# A nanobody interface on a TACK group exosome protein

The nanobody covered a surface built mainly from strands of an exosome protein from the TACK group, together with adjoining loops and a short helical stretch. This surface mixed aliphatic and aromatic side chains with charged ones.

Target sequence: MMKMEISFIVHATEDYDKILNALKNTLGVETRRFSRRDLSGHYGNPLIYCKINLDSRESNTVLTRIRDRLDPIDLQFLKQSIDEYYDRNSLYIRLDKQYLCKGQVKFVITDPIKIVVRNIKLDRLMKILFE

Starting nanobody: QVQLQESGGGLVQAGGSLRLSCAASGSLSGFNQLDWDRQAPGKQRELVATIISGRGAYYADSVKGRFTISRDNAKNTVYLQMNSLKPEDTAVYYCNAQPSRPSVGFGDYWGQGTQVTVSS

Here is the predicted structure of the unmutated complex.
């Protein structure tokens, strides 16, 4: 069955609660179940690693929210170049934290909210995202 | 695709030291995060140390001060120096590398793990 993992790093200059609220309000994630690992660097400098695993129903909700809110250029590129994001029954996408806090969805390379959707066949994924 | 292979595990007496190595089959320069995780029997895998590009090394409280993560890009190798080992450190240790972008590769890359057993 389809599953989703969402993970990200919160740097000292970022607002943990604001990012979690963005995931809740924009993507419909039940954020109370996020695991939080507080890490510290050599000099005590803090870093937060966050992760959640979502079931099939939750994953479908998040995918639908992403489709409806994804920047049109990114959506078109995803459709045209699905093989750059999909491998071995899994979808790999990376979302911009700052856009998400504004209620928008945009792909990013650096410092993303990472989303991995597992155990989904390509034809079903294409129906969810593009129909 | 980059492959990762851990080595350096074994049986060690409490208070002892081990150095784990994680050799990559290709360049580590395309990876923005390099981790060591561990999993004890019947427990969930846990992150113990990470190197994040541009930020440095970070440690879980349970290992801070005893473990040191490092990388050698010339050798494409990640290390975990483990000092003052405790029986609670007994686990399979896994190396993990996370690509900076999809063109480097999909998803996380994991090694097969190396067993560390700390006797009392």
């Amino acid at each position: 069955m389809m599953k989703m993992e969402i993970s990200f790093i919160v740097h000292a200059t970022e607002d943990y609660d604001k990012i979690l609220n963005a995931l809740k309000n924009t993507l419909g994630v039940e954020t109370r179940r996020f695991s939080r690992r507080d890490l510290s660097g050599h000099y005590g400098n803090p870093l937060i690693y966050c992760k959640i695993n979502l079931d099939s129903r939750e994953s479908n909700t998040v995918l639908t929210r992403i489709r409806d809110r994804l920047d049109p250029i990114d959506l078109q590129f995803l459709k045209q170049s699905i093989d750059e994001y999909y491998d071995r029954n899994s979808l790999y996408i990376r979302l911009d934290k700052q856009y998400l806090c504004k209620g928008q969805v945009k792909f990013v390379i650096t410092d993303p909210i990472k989303i991995v959707v597992r155990n989904i066949k390509l034809d079903r994924l294409m129906k969810i995202l593009f129909e | 695709q980059v492959q990762l292979q851990e080595s350096g595990g074994g049986l060690v007496q409490a208070g002892g030291s081990l150095r784990l190595s994680c050799a990559a089959s290709g360049s580590l320069s395309g990876f923005n995060q390099l981790d060591w995780d561990r999993q004890a029997p019947g427990k969930q895998r846990e992150l113990v140390a990470t190197i994040i590009s541009g930020r440095g090394a970070y440690y879980a409280d349970s290992v801070k001060g005893r473990f040191t993560i490092s990388r050698d890009n010339a050798k494409n190798t990640v290390y975990l120096q483990m000092n003052s080992l405790k029986p609670e450190d007994t686990a399979v240790y896994y190396c993990n590398a996370q690509p900076s972008r999809p063109s480097v590769g999909f998803g996380d890359y994991w090694g097969q793990g190396t067993q560390v057993t700390v006797s009392s």

All structures and outcomes described here were computed and remain unverified by experiment. Numbering is sequential along each chain.

Initially, the binder's CDR2 lay against target Ile9, His11, Leu47 and the Leu39–Gly41 strand, while CDR3 reached target Tyr85, Tyr92 and Arg94. Each design was made from, and compared with, the best so far, called the current lead.

## CDR2 along the target strands

A57V was predicted to weaken binding. Binder Ala57 had only grazed target Ser40, Gly41 and His42, and the valine variant could not be placed reliably, leaving the cause unclear.

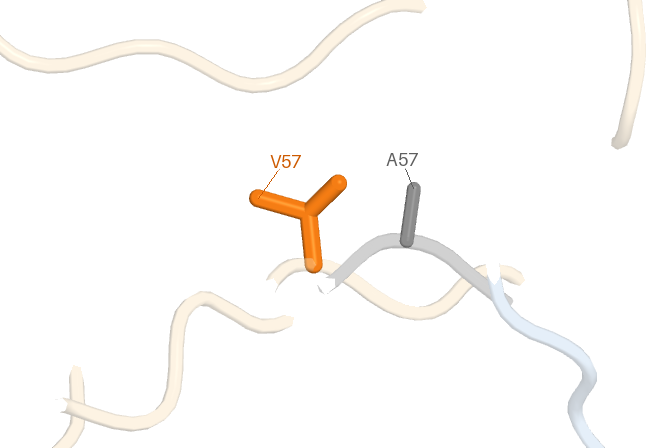
A57V, with no target residue near enough to draw; close-ups show old side chains in gray, new ones in orange and target residues in blue. Here and below, any dashes link polar atoms that lie close in one sampled model; some don't hold up in repeat predictions, and the text doesn't count them.

With Y58H, modelled binding came out weaker than for the current lead. Binder Tyr58 had rested against target Leu39, Ser40, Gly41 and Leu47 and hydrogen-bonded to Asn45. Histidine gave no dependable pose; its smaller, more polar ring may have covered this patch poorly.

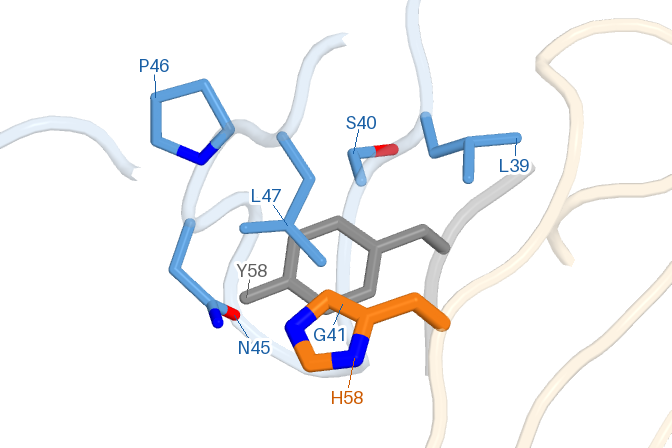
Y58H beside target Leu39, Asn45 and Leu47.

With R55K, the binder was expected to grip the target about the same. Lysine kept arginine's packing against target His11 but lost the hydrogen bond, suggesting that this bond mattered little. The starting design remained the current lead.

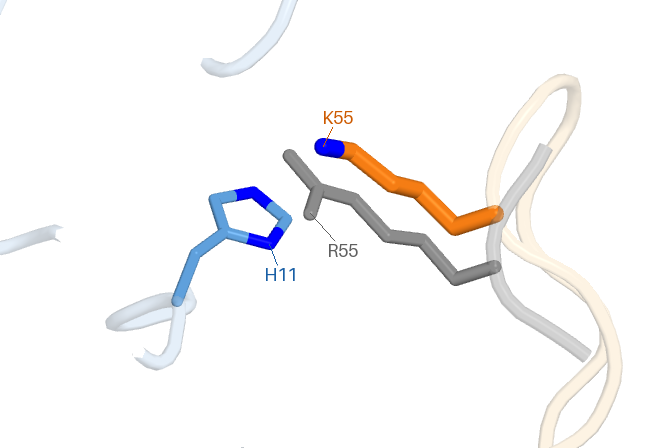
R55K beside target His11.

## CDR3 at the helical edge

The computed effect of G107F was favorable for binding, and the edit was kept. Binder Gly107 had merely brushed target Tyr92, whereas phenylalanine lay against Glu84, Tyr85, Tyr86, Asp87 and Tyr92. The ring probably buried a tyrosine-rich surface that glycine had left open.

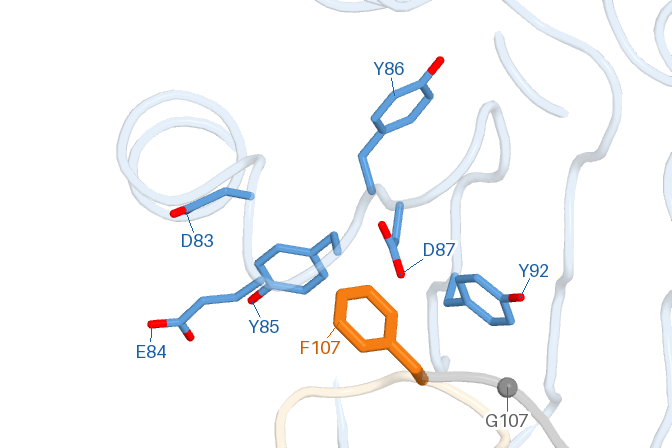
G107F among target Glu84, Tyr85, Asp87 and Tyr92.

F106W was predicted to strengthen binding and was also carried forward. Binder Phe106 had contacted target Glu84, Tyr85 and Arg94. Tryptophan gave up Glu84, including a backbone hydrogen bond, but reached target Phe107, Val108 and Ile109, a nonpolar patch plausibly suited to its larger ring. Binder Gln98 and Asp108 also gained a hydrogen bond and a salt bridge, respectively, with target Arg94.

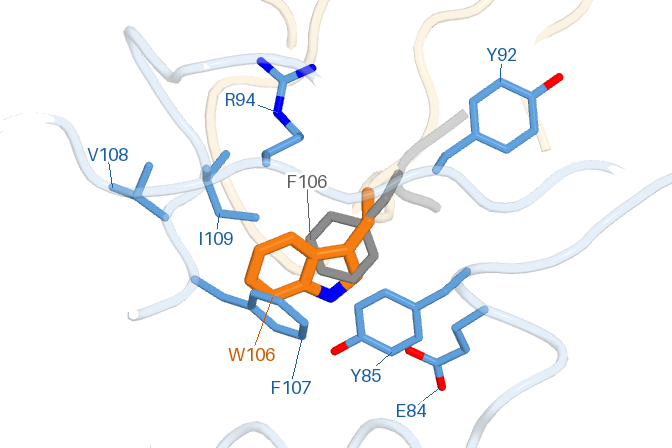
F106W among target Tyr85, Arg94, Phe107, Val108 and Ile109.

## CDR2 around target Leu39 and Leu47

With I52P+Y58V, modelled binding came out far weaker. Binder Ile52 had lightly touched target Ile9, His11 and Leu47, next to the patch under binder Tyr58. No reliable pose emerged. Proline might have distorted the loop and valine uncovered the patch, but their effects could not be separated.

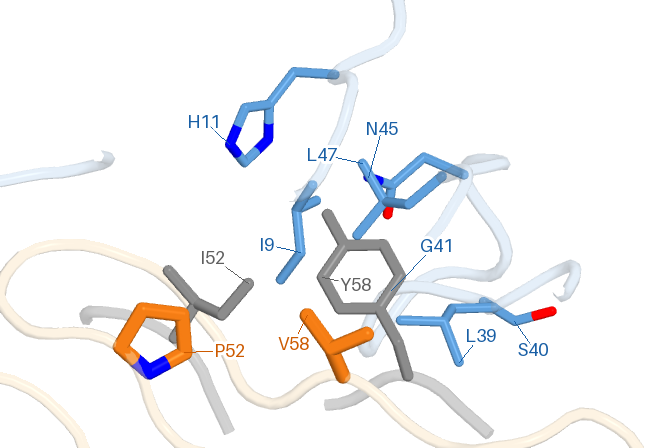
I52P+Y58V near target Ile9, His11, Leu39 and Leu47.

With T50G+Y58K, the binder was expected to grip far worse. The edits removed binder Thr50's marginal contact with target Leu39 and replaced the Tyr58 ring with a charged chain. A charge would plausibly suit the target's leucines poorly, although the pose was uncertain and neither edit was tested alone.

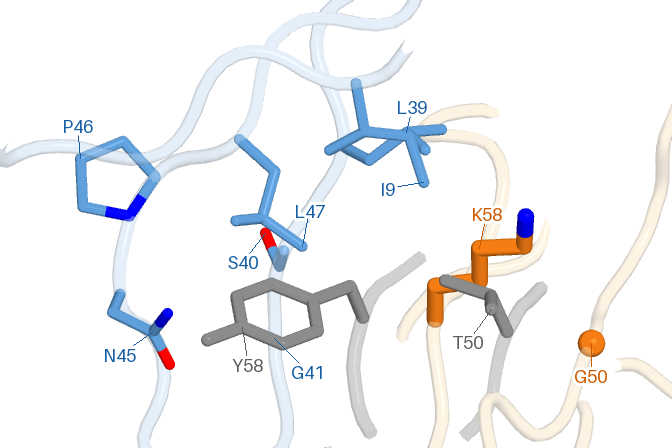
T50G+Y58K near target Ile9, Leu39 and Leu47.

The computed effect of Y58M+S100L was unfavorable. Methionine preserved packing against target Leu39, Ser40, Gly41 and Leu47 but lacked the hydrogen bond to Asn45. Binder position 100 only skimmed target Ile109 and Thr110 before and after. The missing bond may have mattered, but CDR3 contacts around target Arg94 also rearranged.

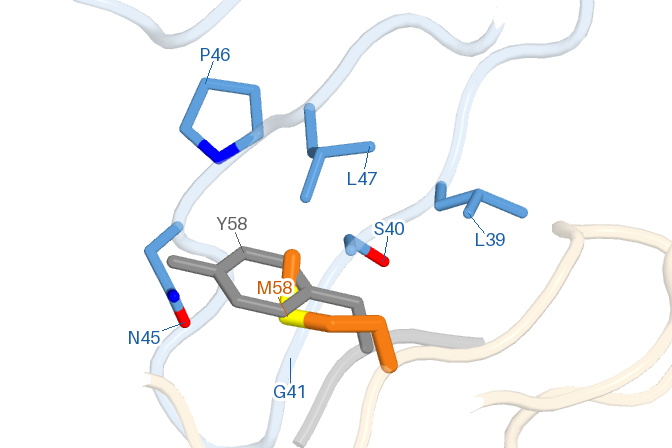
Y58M beside target Leu39, Asn45 and Leu47.

I52K was predicted to weaken binding greatly. Isoleucine's light contacts with target Ile9, His11 and Leu47 gave way to an unreliable pose, perhaps because this largely nonpolar site could not accommodate a charge. The current lead still carried only G107F+F106W.

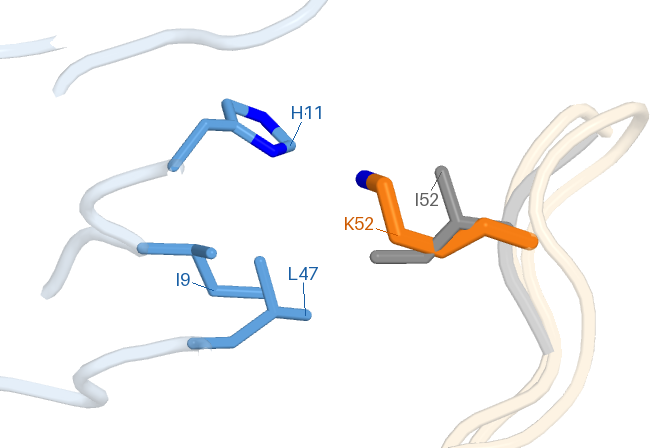
I52K near target Ile9, His11 and Leu47.

## Contacts near target Ile109, Thr110 and His11

With W106Y, modelled binding came out about equal, and tryptophan was retained. Tyrosine kept target Tyr85 and Ile109 and added Glu84, but lost packing against target Arg94, Phe107 and Val108. The tie suggested that an aromatic ring spanning Tyr85 and Ile109 was sufficient.

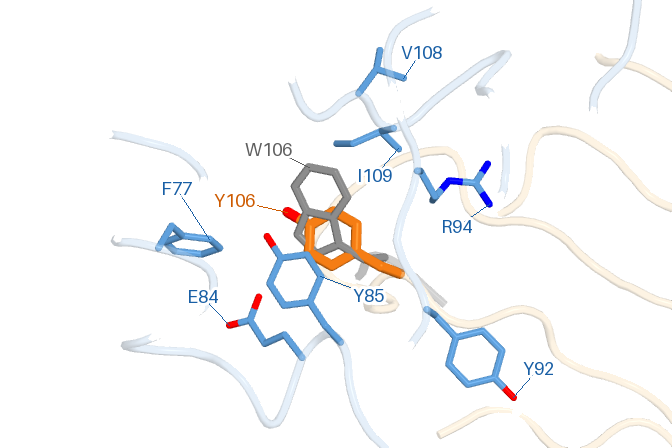
W106Y among target Glu84, Tyr85 and Ile109.

With N32S+R55S, the binder was expected to grip better, and this design became the current lead. Binder Ser32 touched target Thr110 as asparagine had, while Ser55 gave up arginine's contacts with target His11. Binder Ile52 gained packing against target Leu47. Smaller side chains may have let the loops settle closer, but neither edit could be credited individually.

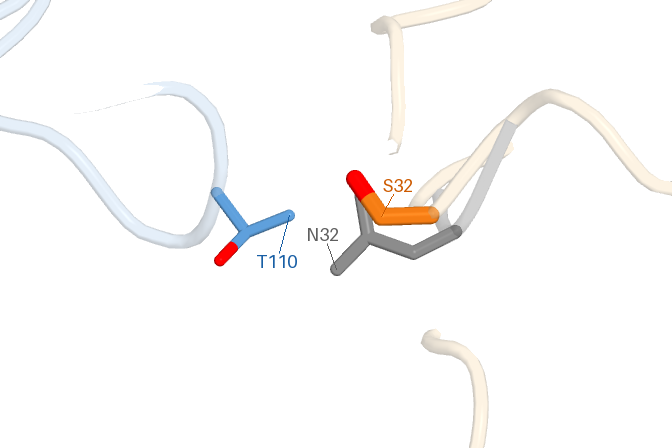
N32S beside target Thr110.

## CDR2 beside target Ser40 and Asn45

The computed effect of S55R+Y58I was strongly unfavorable. The restored arginine met target His11 and formed a salt bridge with Asp111, where serine had made no lasting contact. Binder Ile58 kept only target Leu39 and Leu47, losing Ser40, Gly41 and Asn45.

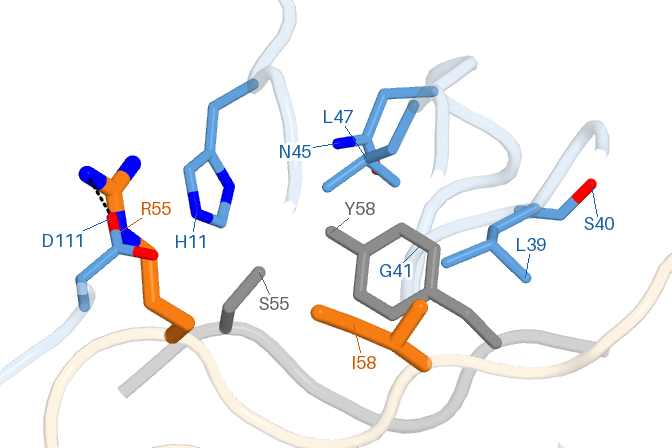
S55R+Y58I near target His11, Leu39, Leu47 and Asp111.

Y58I alone was predicted to weaken binding greatly, so it could account for the preceding result. Isoleucine again reached only the two target leucines, and binder Lys64 lost its hydrogen bond to the target Gly41 backbone. A short, branched side chain apparently could not replace tyrosine's flat ring and hydroxyl.

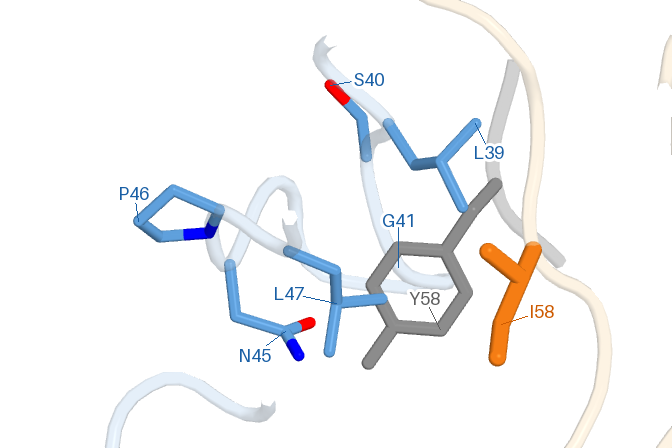
Y58I beside target Leu39, Ser40, Gly41 and Asn45.

## CDR3 around target Tyr85 and Arg94

With W106Q, modelled binding came out weaker. Glutamine retained only target Tyr85 from tryptophan's broad footprint. A flexible polar chain probably covered the nonpolar surface around target Ile109 less well than a ring.

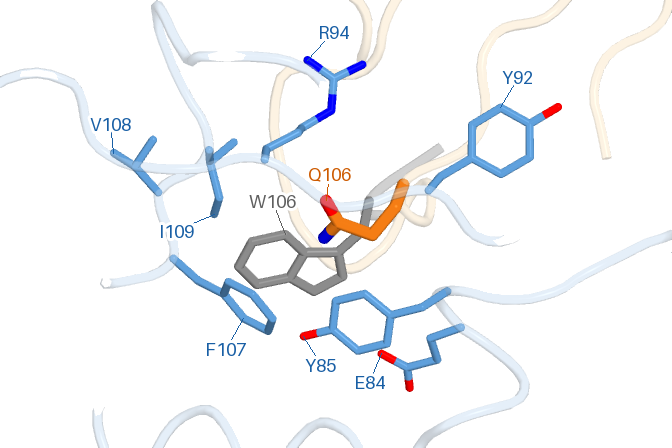
W106Q among target Tyr85, Arg94 and Ile109.

With F107V, the binder was expected to grip worse. Valine still met target Asp87 and Tyr92 but no longer reached Glu84 or Tyr85. This suggested that the site rewarded size as well as hydrophobicity.

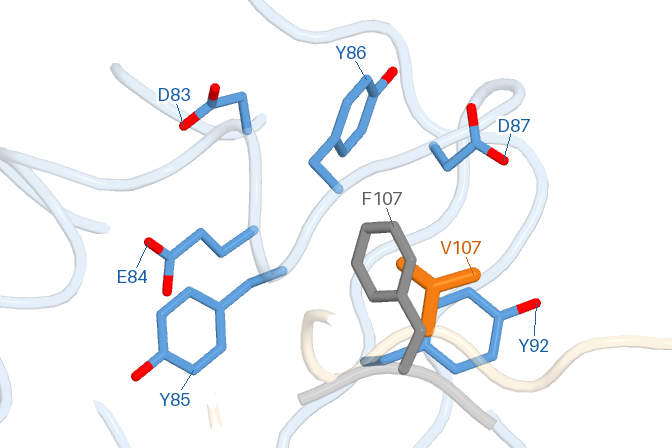
F107V among target Glu84, Tyr85, Asp87 and Tyr92.

The computed effect of P99W was neutral, and the edit was not kept. Binder Pro99 had leaned on target Arg94, whereas tryptophan found no stable partner. The pose shifted, and new hydrogen bonds from binder Gln98 to target Lys114 and binder Ser100 to target Arg94 may have offset the losses.

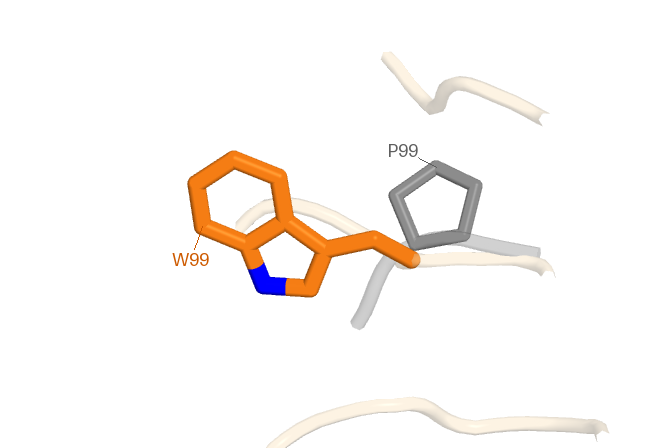
P99W with the old binder laid onto the new pose and no target residue near enough to draw.

## CDR2 across target Ile9 and Leu47

I52Y was predicted to weaken binding greatly. In the current lead, binder Ile52 sat against target Ile9, His11 and Leu47, while tyrosine only grazed them. Its bulkier ring probably fitted this site poorly.

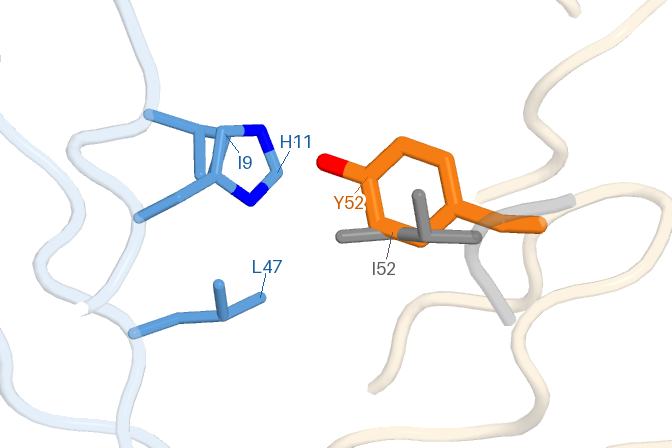
I52Y near target Ile9, His11 and Leu47.

With Y58I+R101T, modelled binding came out far weaker. Binder Ile58 again held only target Leu39 and Leu47, and Thr101 lost arginine's faint contact with target Ile109. Y58I had caused a large drop alone, so the contribution of R101T remained unknown.

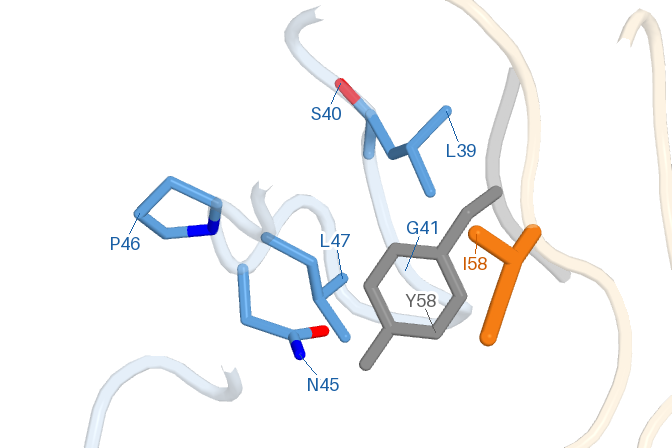
Y58I beside target Leu39, Asn45 and Leu47.

## The whole interface

The best design carried N32S+R55S+F106W+G107F. It was predicted to bind far better than the starting nanobody, with moderate confidence in the modelled interface.

Final nanobody: QVQLQESGGGLVQAGGSLRLSCAASGSLSGFSQLDWDRQAPGKQRELVATIISGSGAYYADSVKGRFTISRDNAKNTVYLQMNSLKPEDTAVYYCNAQPSRPSVGWFDYWGQGTQVTVSS

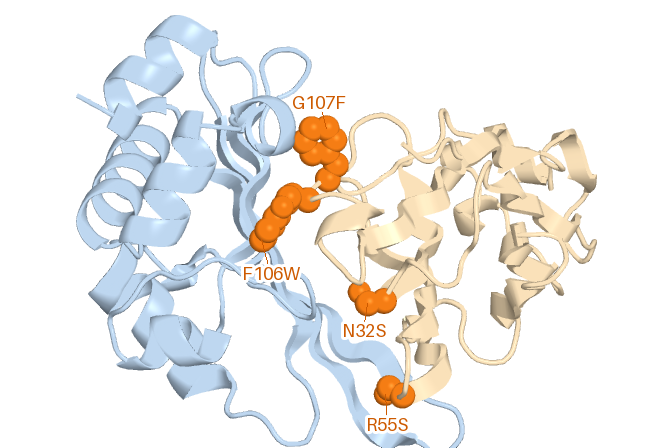
The final complex, with the target pale blue, the binder pale orange and side chains that differ from the start as orange spheres.

The predictions favored aromatic anchors on two target patches. In CDR2, binder position 58 needed tyrosine, which covered target Leu39–Gly41 and Leu47 while hydrogen-bonding to Asn45. Binder position 52 favored isoleucine against target Ile9, His11 and Leu47. In CDR3, binder position 106 favored tryptophan or tyrosine spanning target Tyr85 and Ile109, and binder position 107 favored phenylalanine between the target's helical edge and Tyr92.

Polar contacts surrounded these anchors but were not tested by direct edits. They included salt bridges from binder Arg45 to target Glu5, binder Glu46 to target Arg37, and binder Asp108 to target Arg94 and Lys114. Serines at binder positions 32 and 55 were favored as a pair.

On the binder, the predictions argued against replacing Tyr58, placing lysine or a bulky ring at 52, putting valine at 57, or giving up the rings at 106 and 107. Added bulk was favored where it reached more of the target's aromatic and nonpolar surface.